Recognition of an XdhC and CoxI family protein by a helical minibinder

A surface built from both strands and helices poses a mixed chemical problem: a binder must cover nonpolar side chains while accommodating the charged and polar groups among them. Such a site, on an XdhC and CoxI family protein from Bacteroidota, was the target of a 69-residue minibinder with two helices joined by a loop. All structures and binding outcomes here came from prediction of the interface, and none from measurement.

Target sequence: MSIYFMKEISEILKAYSKAESTGKKAALATVVKVEGSSYRQPGARMLVTEDGELTGAISGGCLEGDALRKALLAIHQKQNKLITYNTNNEDDIELGLQLGCNGIVHILFEFIDEQLSNNPIQILKQLELERKDSVL

Starting binder: HLKEEYEELKEEYAEFMEEYEEFADELIEELEENGGEFPNQELKQEIQQYVMQIFEYEEELEELYEALQ

Modelled complex:
Amino acid sequence: MSIYFMKEISEILKAYSKAESTGKKAALATVVKVEGSSYRQPGARMLVTEDGELTGAISGGCLEGDALRKALLAIHQKQNKLITYNTNNEDDIELGLQLGCNGIVHILFEFIDEQLSNNPIQILKQLELERKDSVL
Amino acid sequence: HLKEEYEELKEEYAEFMEEYEEFADELIEELEENGGEFPNQELKQEIQQYVMQIFEYEEELEELYEALQ
């Protein structure tokens, strides 16, 4: 479990580096809060590049399709988006039951502005580096 | 000894998650009031720091659980 979580962050950073090297923009989706049942916990992340590639996951498959659209919107508008998915609404209940998600999930989509030293990718790189250098 | 460490870490994680949920509620409110944008750089860093701490708790708990098997 923990090996997979570290691999996910590393894969996200690698995918971003590739996108950056080819001039493609990206957004990072982060699960901020979960109410009810979900396959992913707070802290799950997914990188979305402007050409539609996904790295990581924010659910067990039920939200990734719409999340792609929201992330592309965030990239196009160069703005962050906070989206609340509620699979308990009448319209959303059938989709949630069909895909195995049932609850409320708050997802933050951050447009990655490479000119900002505090963009979410730079923050993740710094935190990963600090973790490797931590004193016991 | 390991079982005691595991149970203590689970309690510590539970207490941390109560703190995180208060933070998450506040962050969501601030983001909604600001059209999805962070009101300051502190919150932008804090969400990733909190999420990394959740990850570290999960990782350490997994390691202790595997050692108990």

Each design was made from the template, the best binder so far, and compared with it. Edited residues always belong to the binder, and the residues they touch to the target.

The first design changed Leu27 to Phe and Glu37 to Arg. Leu27 had grazed Val32, while Glu37, in the loop, had hydrogen-bonded to the backbone and side chain of Asn80. The pair was predicted to weaken binding. Phe27 reached Val32 and Leu108, but the binder's Leu31 left Leu82 and Leu108, and Arg37 only brushed Gln79. The ring may merely have displaced a neighbour, leaving the lost hydrogen bonds uncompensated.

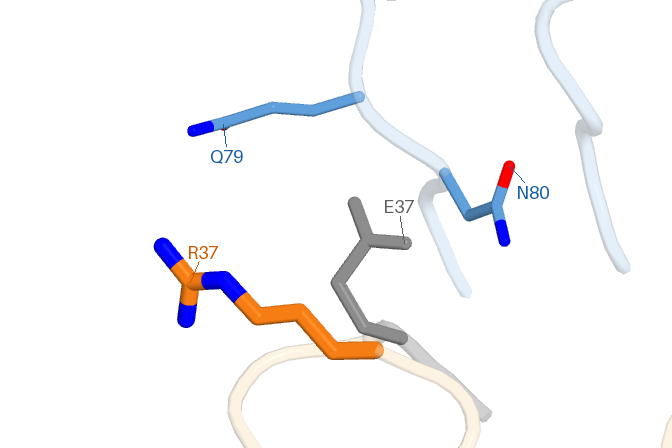
Glu37 to Arg near the target's Gln79 and Asn80, with the old side chain gray, the new one orange and target residues blue. The close-ups each come from a single predicted structure, whose polar contacts are dashed; the text counts only contacts that most of the models share.

Phe38 to Arg was combined with Phe55 to Tyr. Phe38 had rested on Leu108 and Glu110, and Phe55, in the second helix, on Phe5. With these edits the modelled interaction was severely undermined, and no reliable bound arrangement emerged. A charged group would be a poor cover for leucine, though the two edits could not be judged separately.

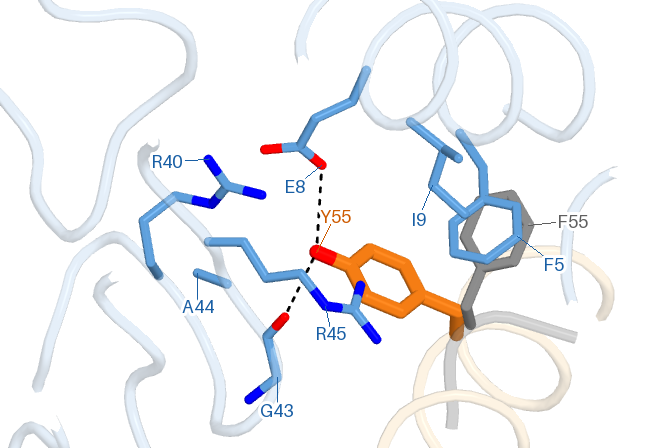
Phe55 to Tyr among the target's Phe5, Ile9, Gly43 and Arg45.

In the first helix, Ala24 to Leu accompanied Asp25 to Gly. Ala24 had lain at the edge of Val32 and Lys33, and Asp25 had formed a salt bridge with Lys33. Predicted affinity fell steeply, and the binder could not be placed with confidence. Leucine may have crowded a narrow gap, while glycine removed the charge partner and tends to loosen helices.

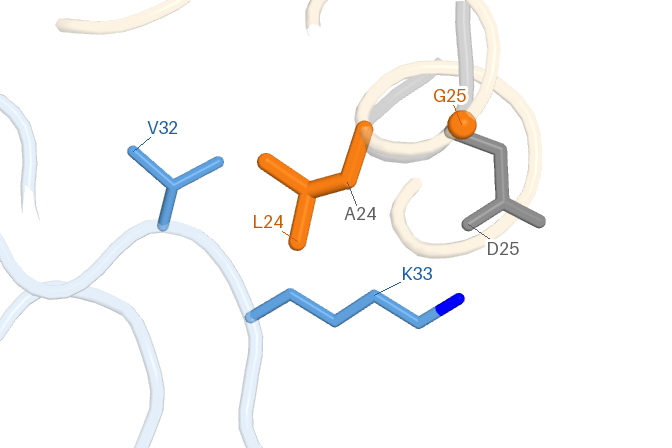
Ala24 to Leu and Asp25 to Gly, overlaid on the template's pose beside the target's Val32 and Lys33.

The next design reversed two charges, Glu37 to Lys and Glu59 to Lys. Glu37 had held Asn80, and Glu59 had touched Ser2 and paired with Arg131. Computed affinity was badly compromised. Neither lysine found a lasting partner, and the binder's Phe38 and Gln48 lost Glu110. Lysine cannot accept hydrogen bonds as a carboxylate does, and Arg131 would be expected to repel it.

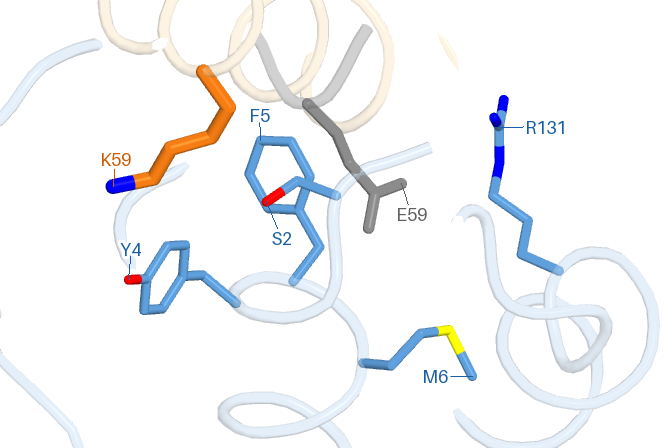
Glu59 to Lys near the target's Ser2, Met6 and Arg131.

Phe38 to Arg was then paired with Glu59 to His, at the contacts with Leu108 and Glu110 and with Ser2 and Arg131, respectively. Predicted binding was far below the template's, with no dependable placement. Arg38 had now appeared in two such designs, which cast suspicion on it, although histidine also removed the charge facing Arg131.

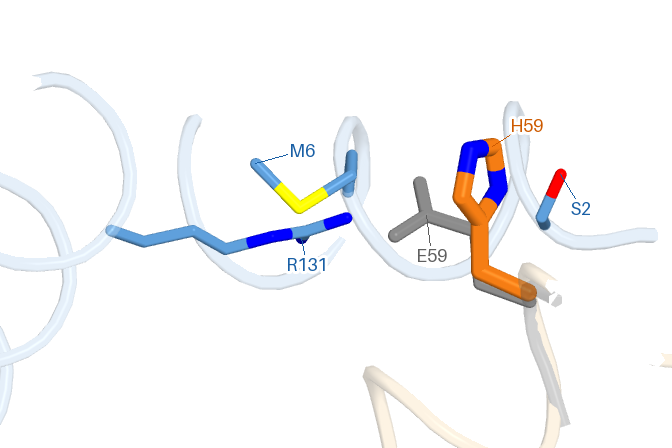
Glu59 to His, overlaid on the template's pose near the target's Ser2, Met6 and Arg131.

Gln49 to Asp and Glu58 to Leu altered the second helix, where Gln49 had skimmed Leu127 and Glu58 had lain against Gln41. The calculation predicted weaker binding. Leu58 kept its partner, but Asp49 had none, and the binder's Gln45 and Gln48 lost Ile123 and Glu110, respectively. Aspartate, short and unfavourable in helices, may have disturbed this stretch.

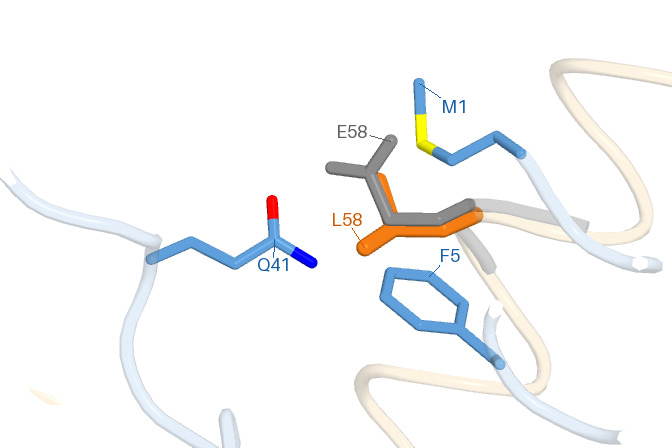
Glu58 to Leu near the target's Met1, Phe5 and Gln41.

Another design changed Ile47 to Phe and Ile54 to Met. Ile47 had made no consistent contact, and Ile54 had leaned on Pro42. Together the edits reinforced the modelled interaction, and this design became the template. Phe47 reached Thr30, Val32 and Leu108 on the target's strands, while Met54 retained Pro42. The binder shifted, bringing its Met17 onto Pro42 and its Lys44 and Gln48 into hydrogen bonds with Asn118, although Gln48 released Arg45. The ring probably filled space that isoleucine could not reach, but methionine may have contributed.

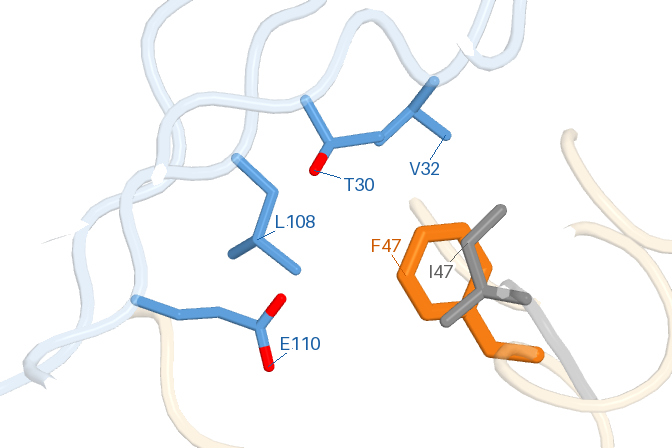
Ile47 to Phe facing the target's Thr30, Val32, Leu108 and Glu110.

Phe38 to Val and Phe47 to Leu replaced two rings, the first lying on Leu108 and the second on Thr30, Val32 and Leu108. Predicted affinity dropped sharply. Val38 lost touch with the target, Leu47 only grazed the former partners, and the binder moved. Nonpolar character alone was apparently insufficient without reach and breadth.

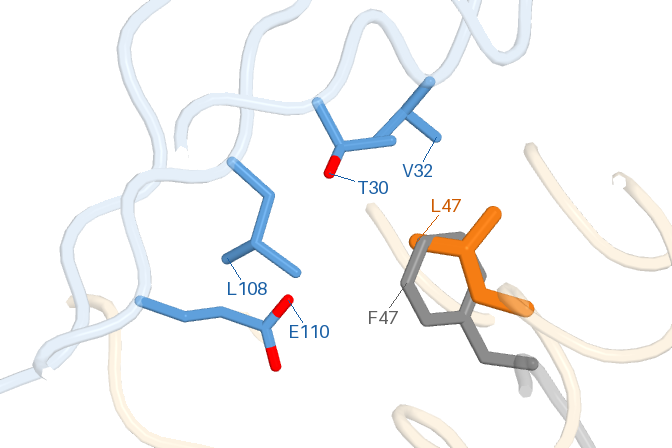
Phe47 to Leu facing the target's Thr30, Val32, Leu108 and Glu110.

Met17 to Glu and Leu31 to Ala altered residues that had covered Pro42 and the Leu82 and Leu108 pair, respectively. Computed affinity was greatly reduced. Glu17 made no stable contact, Ala31 kept only Leu82, and the binder's Glu37 lost its bonds to Asn80. New contacts at Val32 and Leu82 evidently did not offset the loss of nonpolar cover.

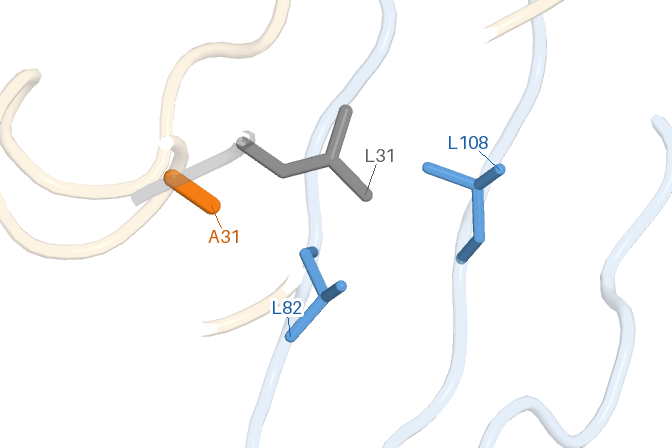
Leu31 to Ala beside the target's Leu82 and Leu108.

Ile28 to Met came with Phe38 to His. Ile28 had nestled among Val32, Lys33, Leu82 and His106, and Phe38 had covered Leu108. Modelled binding was far down relative to the template. Met28 kept the same partners, but His38 held none, and the binder shifted, breaking the bonds from its Glu37 to Asn80. The smaller, more polar ring seemed the likelier cause, though methionine's flexibility could also have mattered.

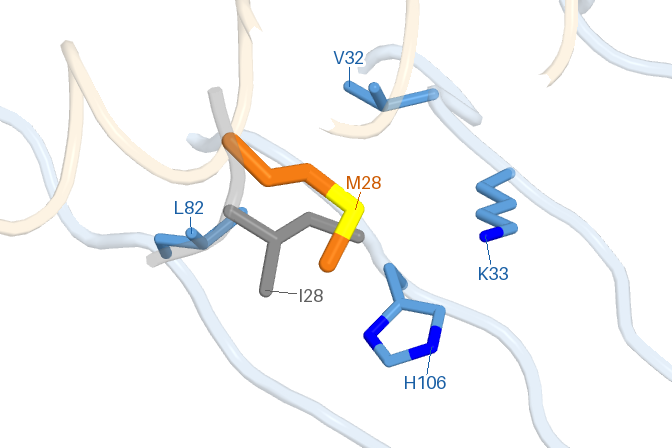
Ile28 to Met among the target's Val32, Lys33, Leu82 and His106.

His1 to Asn was tried with Phe55 to Tyr. His1 had lain clear of the target, while Phe55 in this template sat among Ile9, Gly43, Arg45 and Leu127. The edits were predicted to strengthen binding, and both passed into a new template. Tyr55 kept those neighbours, added Leu124 and hydrogen-bonded to the backbone of Gly43, although the binder's Glu59 lost its salt bridge to Arg131. Since Asn1 touched nothing, the hydroxyl was the probable source of the gain. Its earlier poor showing may have reflected the accompanying Arg38 or the older template.

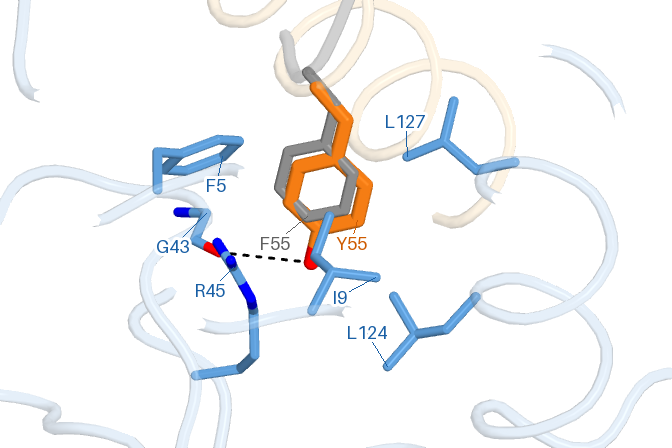
Phe55 to Tyr among the target's Phe5, Ile9, Gly43, Arg45, Leu124 and Leu127.

Glu37 to Asn and Met52 to Val followed. Glu37 had bonded to Asn80, and Met52 had lain on Ile123 and Gln126. The modelled interaction was essentially undisturbed, and the template was kept. Asn37 preserved the hydrogen bond to the backbone of Asn80, and Val52 settled on Leu127. That bond, which neither arginine nor lysine had maintained, perhaps mattered more than the negative charge.

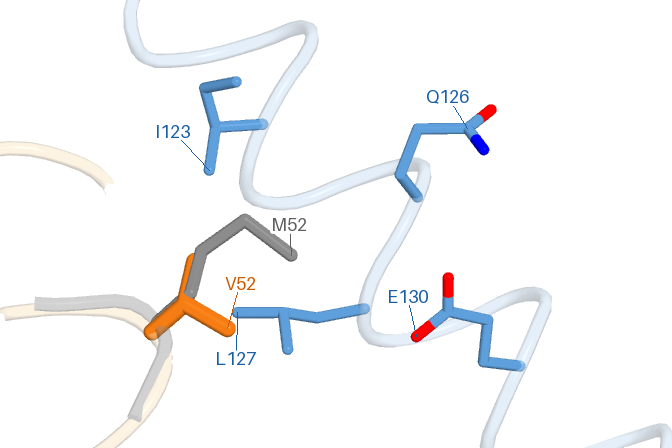
Met52 to Val near the target's Ile123, Gln126, Leu127 and Glu130.

Tyr20 to Ile was joined with Ile28 to Gly. Tyr20 had touched Val32 and Pro42 and hydrogen-bonded to the Val32 backbone, while Ile28 had sat among Val32, Lys33, Leu82 and His106. Predicted affinity plunged, and no trustworthy complex was obtained. Isoleucine has no hydroxyl and glycine no side chain, so the first helix probably lost much of its hold on the strands.

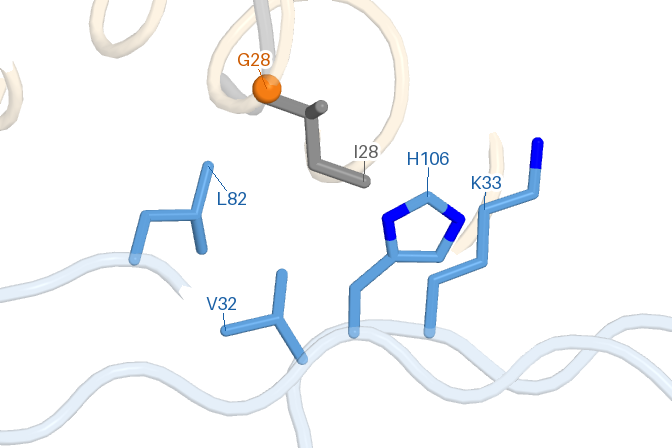
Ile28 to Gly, overlaid on the template's pose near the target's Val32, Lys33, Leu82 and His106.

Phe38 to Leu and Glu58 to Asp shortened residues that had rested on Leu108 and Phe5, respectively. Computed affinity was heavily compromised. Leu38 made no lasting contact, Asp58 exchanged Phe5 for a hydrogen bond to Gln41, and the binder's own Gln41 and Lys44 lost their bonds to Asn118. Leucine, like valine and histidine, seemed unable to stand in for the loop's phenyl ring, though the aspartate may have shared the cost.

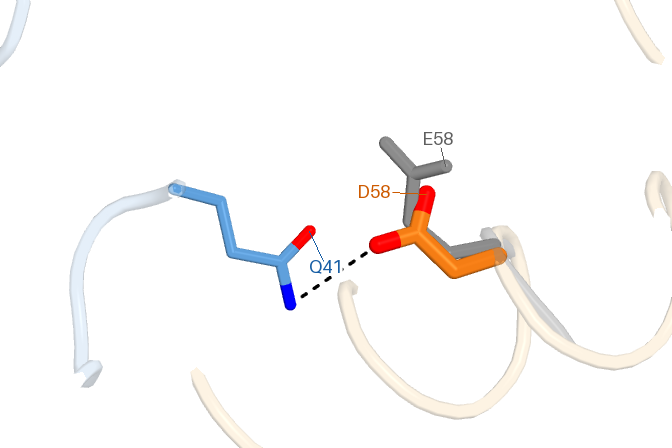
Glu58 to Asp beside the target's Gln41, with the template overlaid on the new pose.

Tyr57 to Arg and Glu58 to Tyr changed adjacent residues, of which only Glu58 had touched the target, at Phe5. Predicted binding was lower than the template's. Arg57 remained free and Tyr58 stayed on Phe5. The binder's Glu59 regained its salt bridge with Arg131 but left Met6, and its Tyr55 lost Arg45 and Leu124. The added ring may have nudged Tyr55 from its seat.

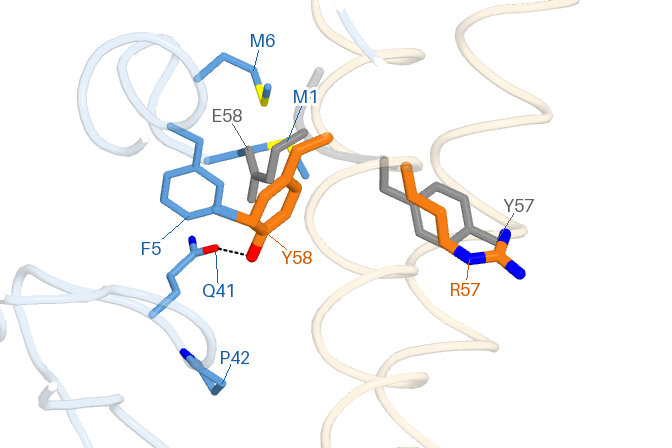
Glu58 to Tyr and Tyr57 to Arg near the target's Phe5, Met6, Gln41 and Pro42.

Gln48 to Glu was combined with Glu62 to Asn. Gln48 had bonded to the backbone of Asn118 and touched Ile123, while Glu62 had lain on Ile3 and Met6. Binding was predicted to stay about the same, so the template stood. Glu48 kept Ile123 and formed a salt bridge with Arg45, but lay close to the like charge of Glu110, and Asn62 moved to Ser2. Attraction and repulsion may have roughly cancelled.

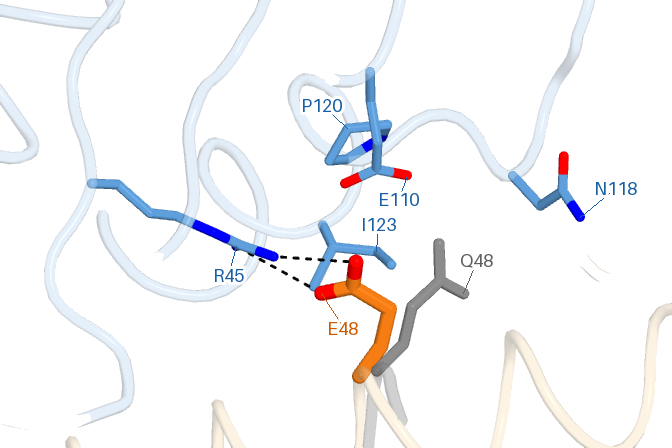
Gln48 to Glu among the target's Arg45, Glu110, Asn118 and Ile123.

Gln48 to Ala came with Leu61 to Ser. Gln48 had engaged Asn118 and Ile123, whereas Leu61 had no regular partner. With these edits the modelled interaction was undermined. Ala48 only brushed Ile123 and Leu127, Ser61 touched nothing, and the binder's Phe47 and Met52 slipped off Leu108 and Ile123, respectively. Position 48 seemed to need a longer polar side chain, although serine could also have weakened the helix.

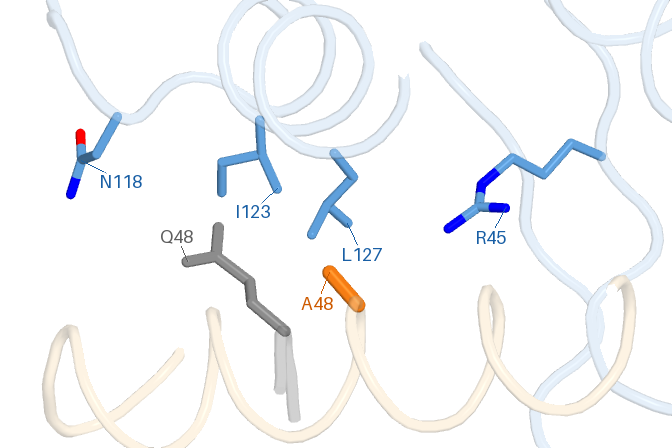
Gln48 to Ala near the target's Arg45, Asn118, Ile123 and Leu127.

The best design overall carried His1 to Asn, Ile47 to Phe, Ile54 to Met and Phe55 to Tyr. Its interface was modelled with confidence, and its predicted binding far exceeded that of the starting binder.

Final binder: NLKEEYEELKEEYAEFMEEYEEFADELIEELEENGGEFPNQELKQEFQQYVMQMYEYEEELEELYEALQ

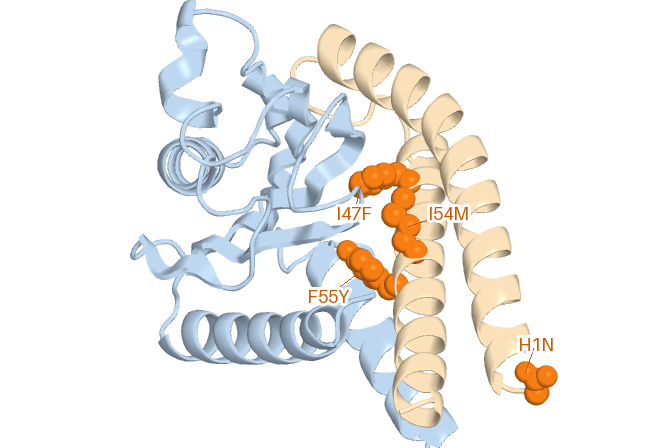
The final complex, with the target pale blue, the binder pale orange and the side chains that differ from the start as orange spheres.

Because edits came in pairs, the preferences of single positions remained inferences. The predictions favoured broad nonpolar cover of the target's Val32, Leu82 and Leu108, supplied by the binder's Ile28, Leu31, Phe38 and Phe47, with Met17 and Met54 on the target's Pro42. They also favoured polar groups aimed at the target's backbone: Tyr20 at Val32, Tyr55 at Gly43, Glu or Asn at position 37 at Asn80, and Gln48 at Asn118. Glutamate at 48, valine at 52 and asparagine at 62 appeared tolerable, while Asp25 facing the target's Lys33 and glutamate at 58 and 59 seemed worth keeping.

The predictions disfavoured every design that replaced Phe38, placed a positive charge at 37, put glycine into the first helix or cut back the side chains at 31, 47 or 48. Above all, they favoured aromatic rings large enough to reach the target's nonpolar surface, with a hydroxyl where its backbone offered a partner.